# Substitutions in a minibinder against an ArsR-family regulator

The target is an ArsR-family transcriptional regulator from Verrucomicrobiota, or possibly one domain of it.

Target sequence: MFPMRNLVKFFAALADPTRLRLLNMMAGGEVCVCHFQGVLQTNQPKISRHLAYLKKAGLVEARRDGKWMHYRLKKQERELEKILAVTLEYVGREGAVRSDVKRLKQICCTPEK

Starting minibinder sequence: MKKRKSRKARKRRIERFVEILMKELIKYIKDHEPGVDAIEELYEAVTKPKGPLTLEEIIKLFAKLAKALEEVEKED

Here is the predicted structure of the unmutated complex.
């Protein structure tokens, strides 16, 4: 299988602000699709389109839990895994991206009020 | 605390990010396409940022990488 075409898909998938934010939120573990909507404040069709793009590019996988879809980062080949990890570490320092993770934790960890 | 130290620290992080990215990318290409000679083209496509590496600049970097890799594929 020719890996250059896969590598093109890999970097093309990373070349979008919404997709990078989605990936960053999944860096800490599996995320339910409804939580992405609450954090990103964008419409549901756009989020679903981006998740489908990431899944087709091999970056994420979906799991059904009853009526809910959960998404997680898919394990990459060693080199690509390191590229993804350093990308998310660096991107995670951006103010808007840090806000995403903070809000996600509030939805998952402290459901009060 | 000096603003110049913070600016130097950010520049070092940007340089480290690009360095790691290029190192792993080259390693992946060599492992899967040992005959690829266009590593210099990939390196030039990923020029070091001249300013802060914002989310928007990272997106542009990845778009450049995807395009450069596509051109390398065409040459093969």
């Amino acid at each position: 299988m020719f890996p250059m075409r896969n590598l093109v898909k890999f970097f093309a998938a990373l070349a979008d602000p919404t997709r990078l934010r989605l990936l960053n939120m999944m860096a800490g573990g599996e995320v339910c699709v409804c939580h992405f909507q609450g954090v990103l404040q964008t419409n549901q069709p756009k989020i679903s389109r981006h998740l489908a793009y990431l899944k087709k590019a091999g970056l994420v996988e979906a799991r059904r839990d009853g009526k809910w879809m959960h998404y997680r980062l898919k394990k990459q080949e060693r080199e690509l895994e390191k590229i993804l990890a350093v990308t998310l570490e660096y991107v995670g320092r951006e103010g808007a991206v840090r806000s995403d993770v903070k809000r996600l934790k509030q939805i998952c960890c402290t459901p009060e009020k | 605390m000096k603003k110049r130290k913070s600016r130097k620290a950010r520049k070092r992080r940007i340089e480290r990010f690009v360095e790691i990215l290029m190192k792993e990318l080259i390693k992946y290409i060599k492992d899967h396409e040992p005959g690829v000679d266009a590593i210099e083209e990939l390196y030039e496509a990923v020029t070091k940022p001249k300013g802060p590496l914002t989310l928007e600049e990272i997106i542009k970097l990845f778009a450049k990488l995807a395009k450069a890799l596509e051109e390398v594929e065409k040459e093969d």

All structures and binding effects described here are computed predictions, and none has been measured.

Round 1. In terms of predicted binding, S6E is an improvement over the starting design. Neither serine nor glutamate at this position in the binder's first helix keeps a contact with the target. Far along the chain, binder V72 begins to touch target M4. An acidic residue may ease repulsion within the binder's very basic N-terminus, but the contacts offer no direct explanation. This variant becomes the baseline, the best design so far, on which the next round builds.

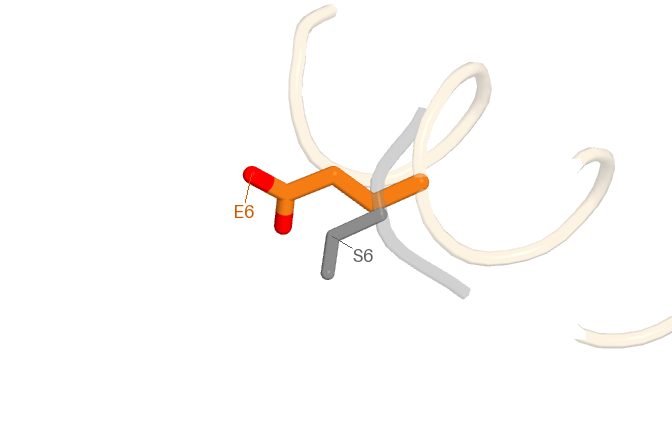
S6E is shown with the old side chain in gray and the new in orange; target residues, blue in close-ups, are too distant to appear here. Dashes in these pictures mark polar contacts in a single prediction; the discussion ignores those that don't recur across predictions.

Round 2. With R13M, binding drops sharply, according to the model. Binder R13, in the first helix, lies against target R93 despite their shared positive charge. Methionine removes that repulsion but finds no lasting partner. Further along, binder H32 and E33 lose target P3, and H32 loses its hydrogen bond to target E77, suggesting a disturbance that extends along the helix. The baseline keeps R13.

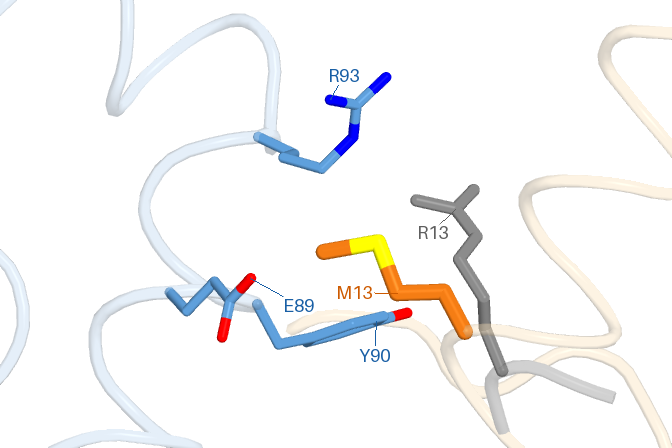
R13M is shown with target E89, Y90 and R93.

Round 3. I14F/I20V/I59A is predicted to strengthen binding. In the binder's first helix, I14 only grazes target Y90, whereas F14 packs against it, a plausible pairing of aromatic side chains. Binder V20 keeps the contact with target V86. In the third helix, A59 still meets target A15, D16 and P17, so this loop accepts a much smaller neighbor. Binder L55 also gains target R21 and V97, and binder Y28 forms a hydrogen bond to target E77. No one substitution can be credited, and all three enter the baseline.

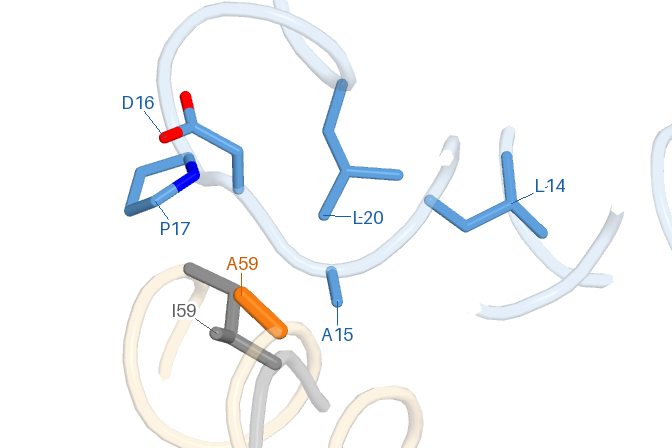
I59A is shown with target L14, A15, D16, P17 and L20.

Round 4. L53A probably makes no real difference to predicted affinity. This binder loop residue hydrogen bonds to target Y90 through its backbone, and alanine preserves the bond. The leucine side chain therefore appears dispensable, although the baseline retains it.

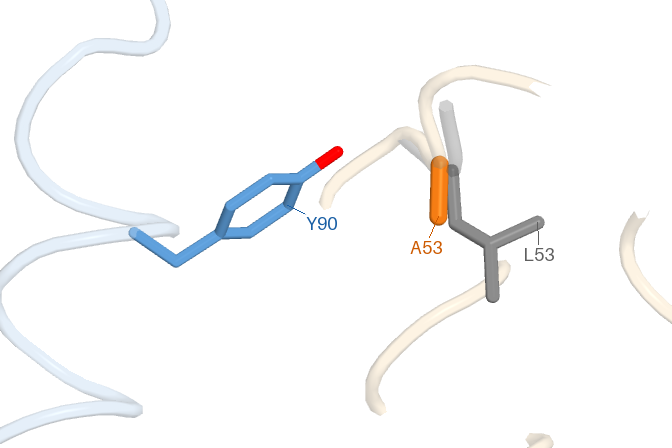
L53A is shown with target Y90.

Round 5. The modeled complex suggests that F17D/Y28I/E56Q greatly loosens binding relative to the baseline. In the first helix, binder F17 covers target V86, T87 and Y90; aspartate keeps only V86 and brings a negative charge near target E89. Binder Y28 hydrogen bonds to target N6 and E77 and rests against L7, E77, E79 and L80. Isoleucine, lacking the hydroxyl and ring, touches only target F2 and L7. In the third helix, Q56 meets target P17 as glutamate does. Binder R13 and V20 also lose their target contacts. The first-helix substitutions are the likelier causes, though neither is isolated, and the set is discarded.

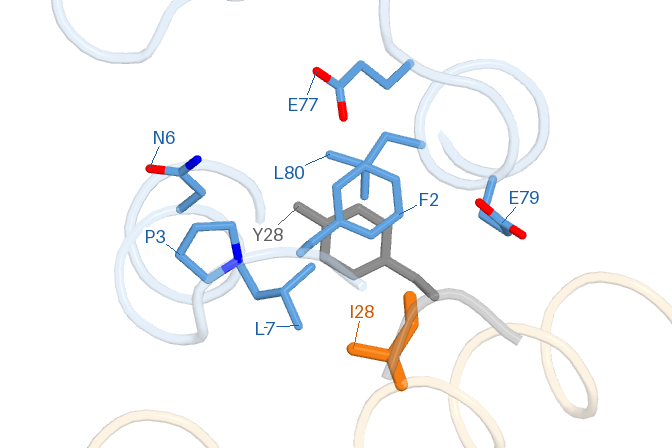
Y28I is shown with target F2, P3, N6, L7, E77, E79 and L80.

Round 6. For predicted binding, F17L is neither a gain nor a loss. Leucine reaches the same target residues as phenylalanine, V86, T87 and Y90, which suggests that nonpolar bulk suffices here without a ring. Elsewhere, binder R10 gains a salt bridge to target E94, while binder L55 loses its backbone hydrogen bond to that residue. F17 stays in the baseline.

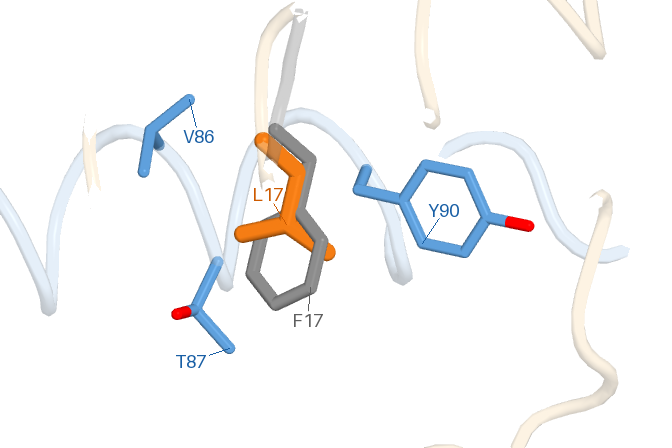
F17L is shown with target V86, T87 and Y90.

Round 7. With E73D, modeled binding holds steady. Near the end of the binder's third helix, E73 touches target M4 and R5 and forms a salt bridge with R5. The shorter aspartate retains only M4. The bridge seems to contribute little, as is common for charge pairs at the edge of an interface. The substitution is not adopted.

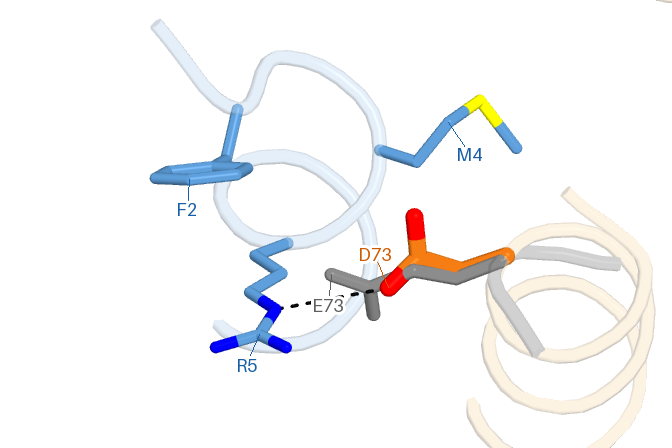
E73D is shown with target F2, M4 and R5.

Round 8. L55K/A63Y is expected to leave binding essentially unchanged. In the third helix, binder L55 sits among target P17, L20, R21, V91 and V97. Lysine gives up L20, V91 and V97, but keeps the backbone hydrogen bond to target E94 and adds a salt bridge to it, which may offset the lost nonpolar packing. Binder I58 also picks up target L20. Binder position 63 only brushes target A15, whether it is alanine or tyrosine. Neither substitution is carried forward.

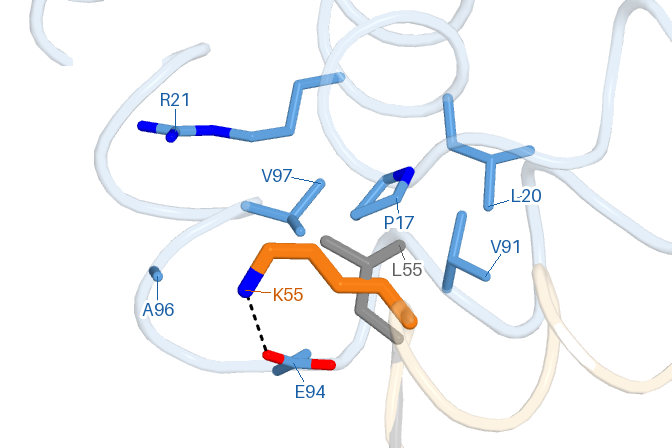
L55K is shown with target P17, L20, R21, V91, E94 and V97.

Round 9. E24F/L55M is, by prediction, probably a gain in affinity. In the first helix, binder E24 lies against target E79, K82 and I83. Phenylalanine leaves K82 and adds target L7, F11 and L80, a hydrophobic group that should suit a ring better than a carboxylate. Binder M55 keeps leucine's packing partners but lacks the backbone hydrogen bond to target E94. Other contacts rearrange: binder R10 forms a salt bridge with target E94 and binder V20 gains target K82 and I83, while binder F17, L21 and L25 lose target Y90, F11 and L7, respectively. The contacts point toward F24, though the pair is tested together. Both substitutions join the baseline.

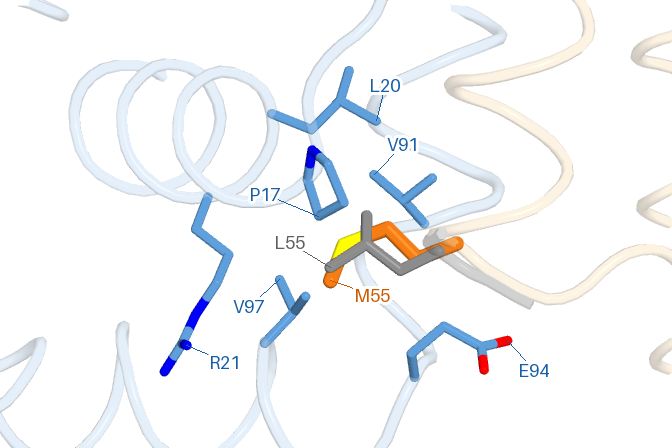
L55M is shown with target P17, L20, R21, V91, E94 and V97.

Round 10. The modeled complex suggests that M55L/I58V does not appreciably change binding. Leucine occupies the same target patch as methionine. One turn along the third helix, V58 keeps target Y90 and adds L20 and V91, and binder F17 regains target Y90. These extra contacts bring no evident benefit. The result fits F24 being the source of the previous gain, although I58V prevents a clean comparison. The baseline is unchanged.

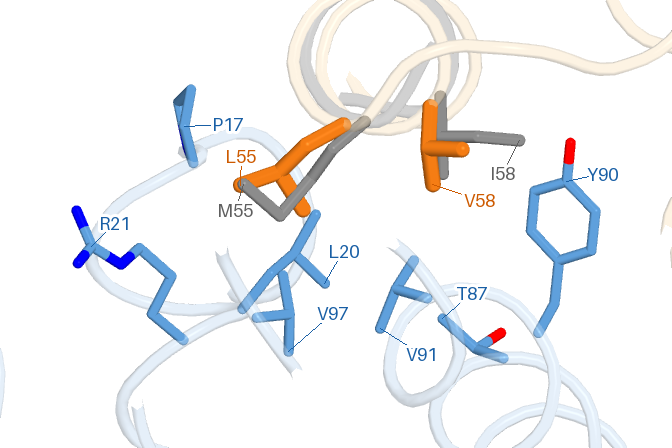
M55L/I58V is shown with target P17, L20, R21, Y90, V91 and V97.

Round 11. In predicted binding, F17N/L69R is a large step backward. Binder F17 rests on target V86 and T87, whereas asparagine holds no stable contact. In the third helix, binder L69 touches target M4 and F11; arginine keeps M4 but exchanges F11 for V8. The binder shifts on the target, and its R10 and R13 lose their interactions with target E94 and R93, respectively. Both substitutions put polar groups at largely nonpolar sites, so either could be responsible. Neither is kept.

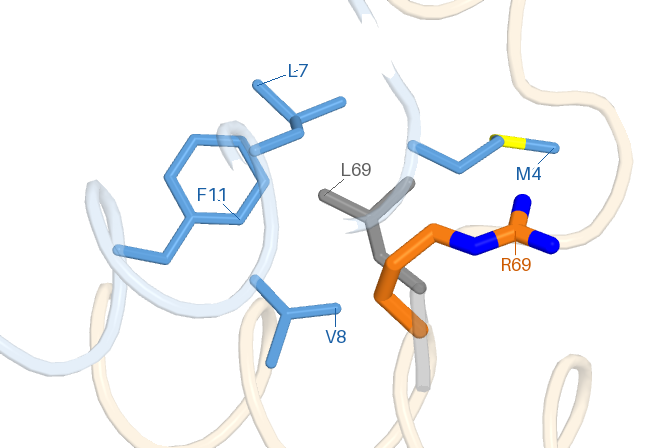
L69R is shown with target M4, L7, V8 and F11.

Round 12. With F62E/E70I, binding falls steeply, according to the model. In the baseline's third helix, F62 packs against target F11, L14, A15 and T87, and E70 touches target V8. The variant cannot be placed reliably on the target, so its contacts are unknown. Replacing a ring with a charge in such nonpolar surroundings is the more plausible cause, but E70I is not tested separately. The baseline stands.

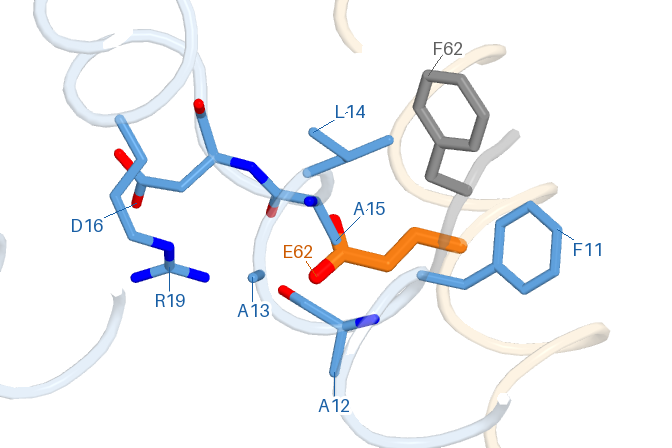
F62E is shown with the variant laid onto the baseline's pose, near target F11, A12, L14, A15, D16 and R19.

Round 13. R13M/L53P/M55L is predicted to weaken binding. This time binder M13 retains arginine's packing against target Y90 and R93. In the binder loop, P53 keeps the backbone hydrogen bond to target Y90, and nearby L55 preserves methionine's contacts while adding a backbone hydrogen bond to target E94. Binder R10 trades its salt bridge with target E94 for a hydrogen bond to Y90, and binder E6 pairs with target R93. With so little lost locally, the contacts do not clearly explain the decline. The set is not adopted.

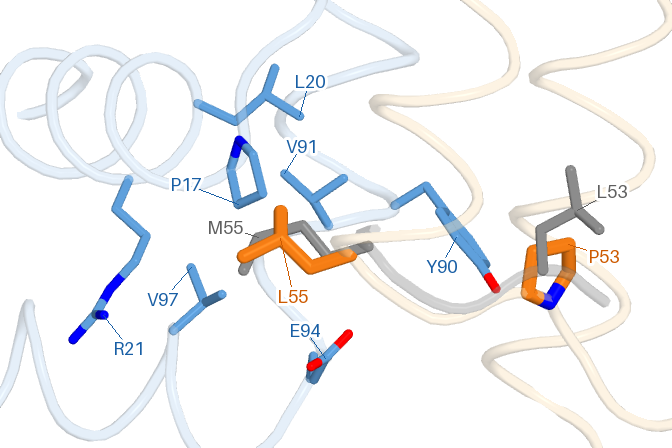
L53P/M55L is shown with target P17, L20, R21, Y90, V91, E94 and V97.

Round 14. E56Q/A59E/F62I probably brings a large loss in computed affinity. All three sit in the binder's third helix, where E56 meets target P17, A59 fits against the target's A15 to P17 loop, and F62 covers target F11, L14, A15 and T87. No dependable binding arrangement emerges for the variant. Glutamate at 59 could crowd the loop and repel target D16, and isoleucine at 62 may fill the ring's space poorly. These effects cannot be separated, and the baseline is retained.

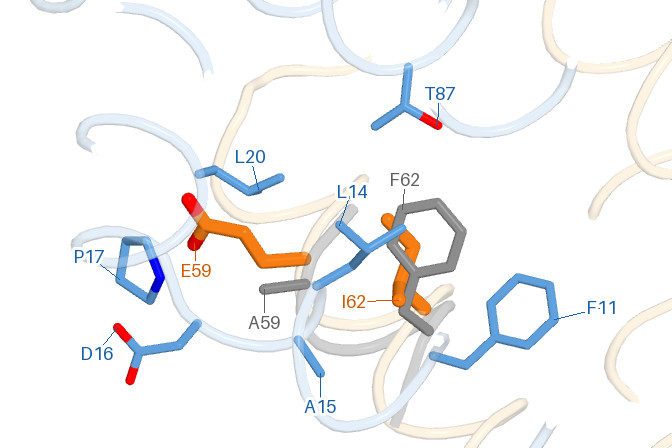
A59E/F62I is shown with target F11, L14, A15, D16, P17, L20 and T87.

Round 15. The modeled complex suggests that R10K/L65I loosens binding. In the first helix, K10 preserves the salt bridge to target E94 and adds contact with target Y90. In the third, I65 touches target F11 as leucine does, and binder L69 gains target L7. The contacts do not account for the loss, though isoleucine's lower helix propensity might contribute. Both substitutions are dropped.

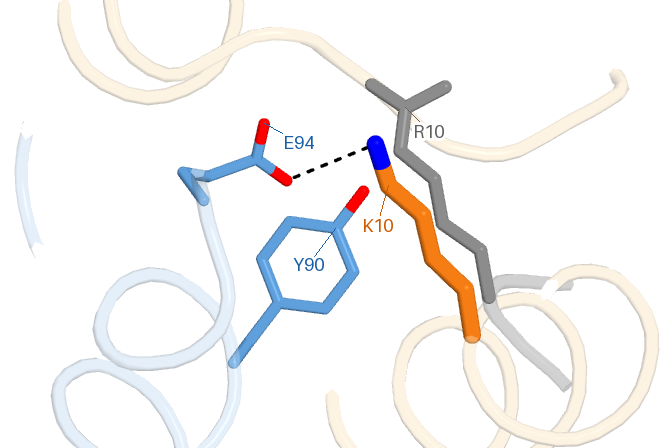
R10K is shown with target Y90 and E94.

Round 16. For predicted binding, L53P alone is a step backward from the baseline. Proline keeps the loop's backbone hydrogen bond to target Y90 and also packs against that residue. As in round 13, binder R10 gains a hydrogen bond to target Y90 and loses its salt bridge to E94. Because alanine is tolerated at 53, the cost plausibly comes from proline's constraint on the loop, and it could also explain round 13. L53 is retained.

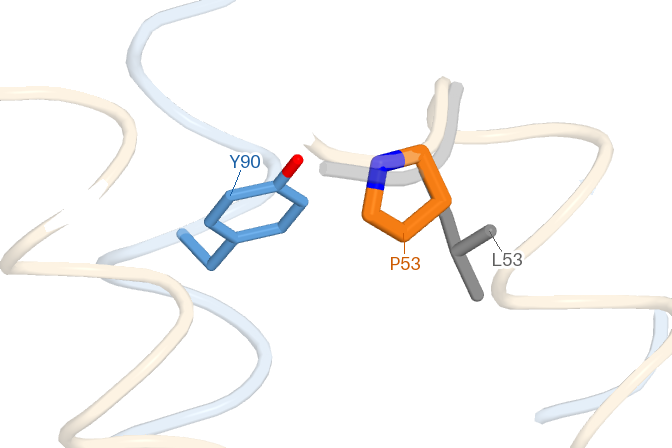
L53P is shown with target Y90.

Round 17. With A59G/L65I/E70K, modeled binding drops. Among these third-helix positions, the clearest change is at 59: alanine packs against target A15, D16 and P17, while glycine only skims target L14, A15, D16 and L20. Binder I65 and K70 keep target F11 and V8, respectively. A few contacts form elsewhere, but binder R10 loses its salt bridge to target E94. Glycine may cost both packing and helix stability, although L65I also appears in the decline of round 15 and could share responsibility. None is carried forward.

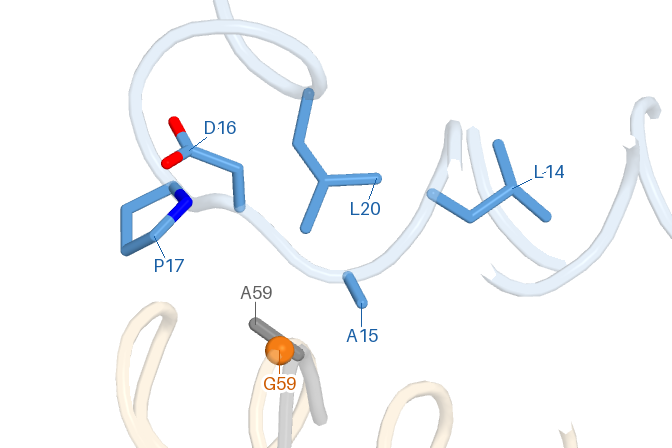
A59G is shown with target L14, A15, D16, P17 and L20.

The best design overall comes from round 9 and carries S6E/I14F/I20V/E24F/L55M/I59A. It is predicted to bind far better than the starting design, and its interface is modeled with confidence.

Final sequence: MKKRKERKARKRRFERFVEVLMKFLIKYIKDHEPGVDAIEELYEAVTKPKGPLTMEEIAKLFAKLAKALEEVEKED

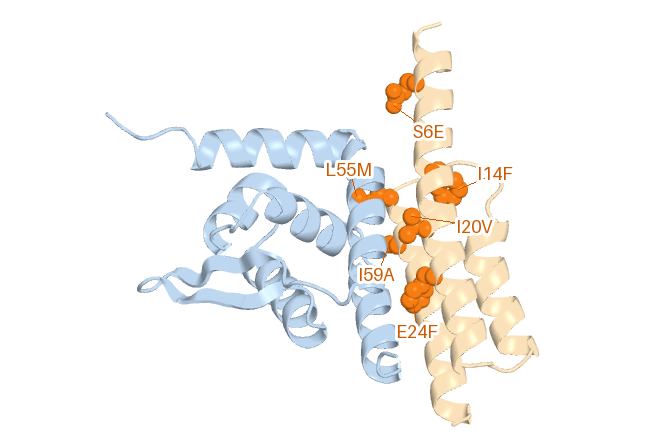
The final complex is shown with the target in pale blue, the binder in pale orange and the side chains that differ from the start as orange spheres.

The predictions favor a binder that presents two largely nonpolar helical faces to this target. On the first helix, the favored design places F14 against target Y90, V20 and L21 against target I83, and F24 among target L7, F11, L80 and I83. Binder position 17 accepts phenylalanine or leucine over target V86 and T87. Arginine is preferred to methionine at binder position 13 despite the nearby target R93, and glutamate is preferred to serine at 6 without a direct contact.

On the third helix, the predictions favor keeping binder F62, L65 and L69 around target F11, with a small alanine at 59 against the target's A15 to P17 loop. Binder position 55 is more permissive, accepting methionine, leucine or, in one combination, a lysine that pairs with target E94. The salt bridge from binder E73 appears optional.

The predictions disfavor proline at binder position 53. They also argue against polar or charged residues at 17, 62 and 69, isoleucine at 28, 62 or 65, and glutamate or glycine at 59, although each of these is seen only in combination with other substitutions.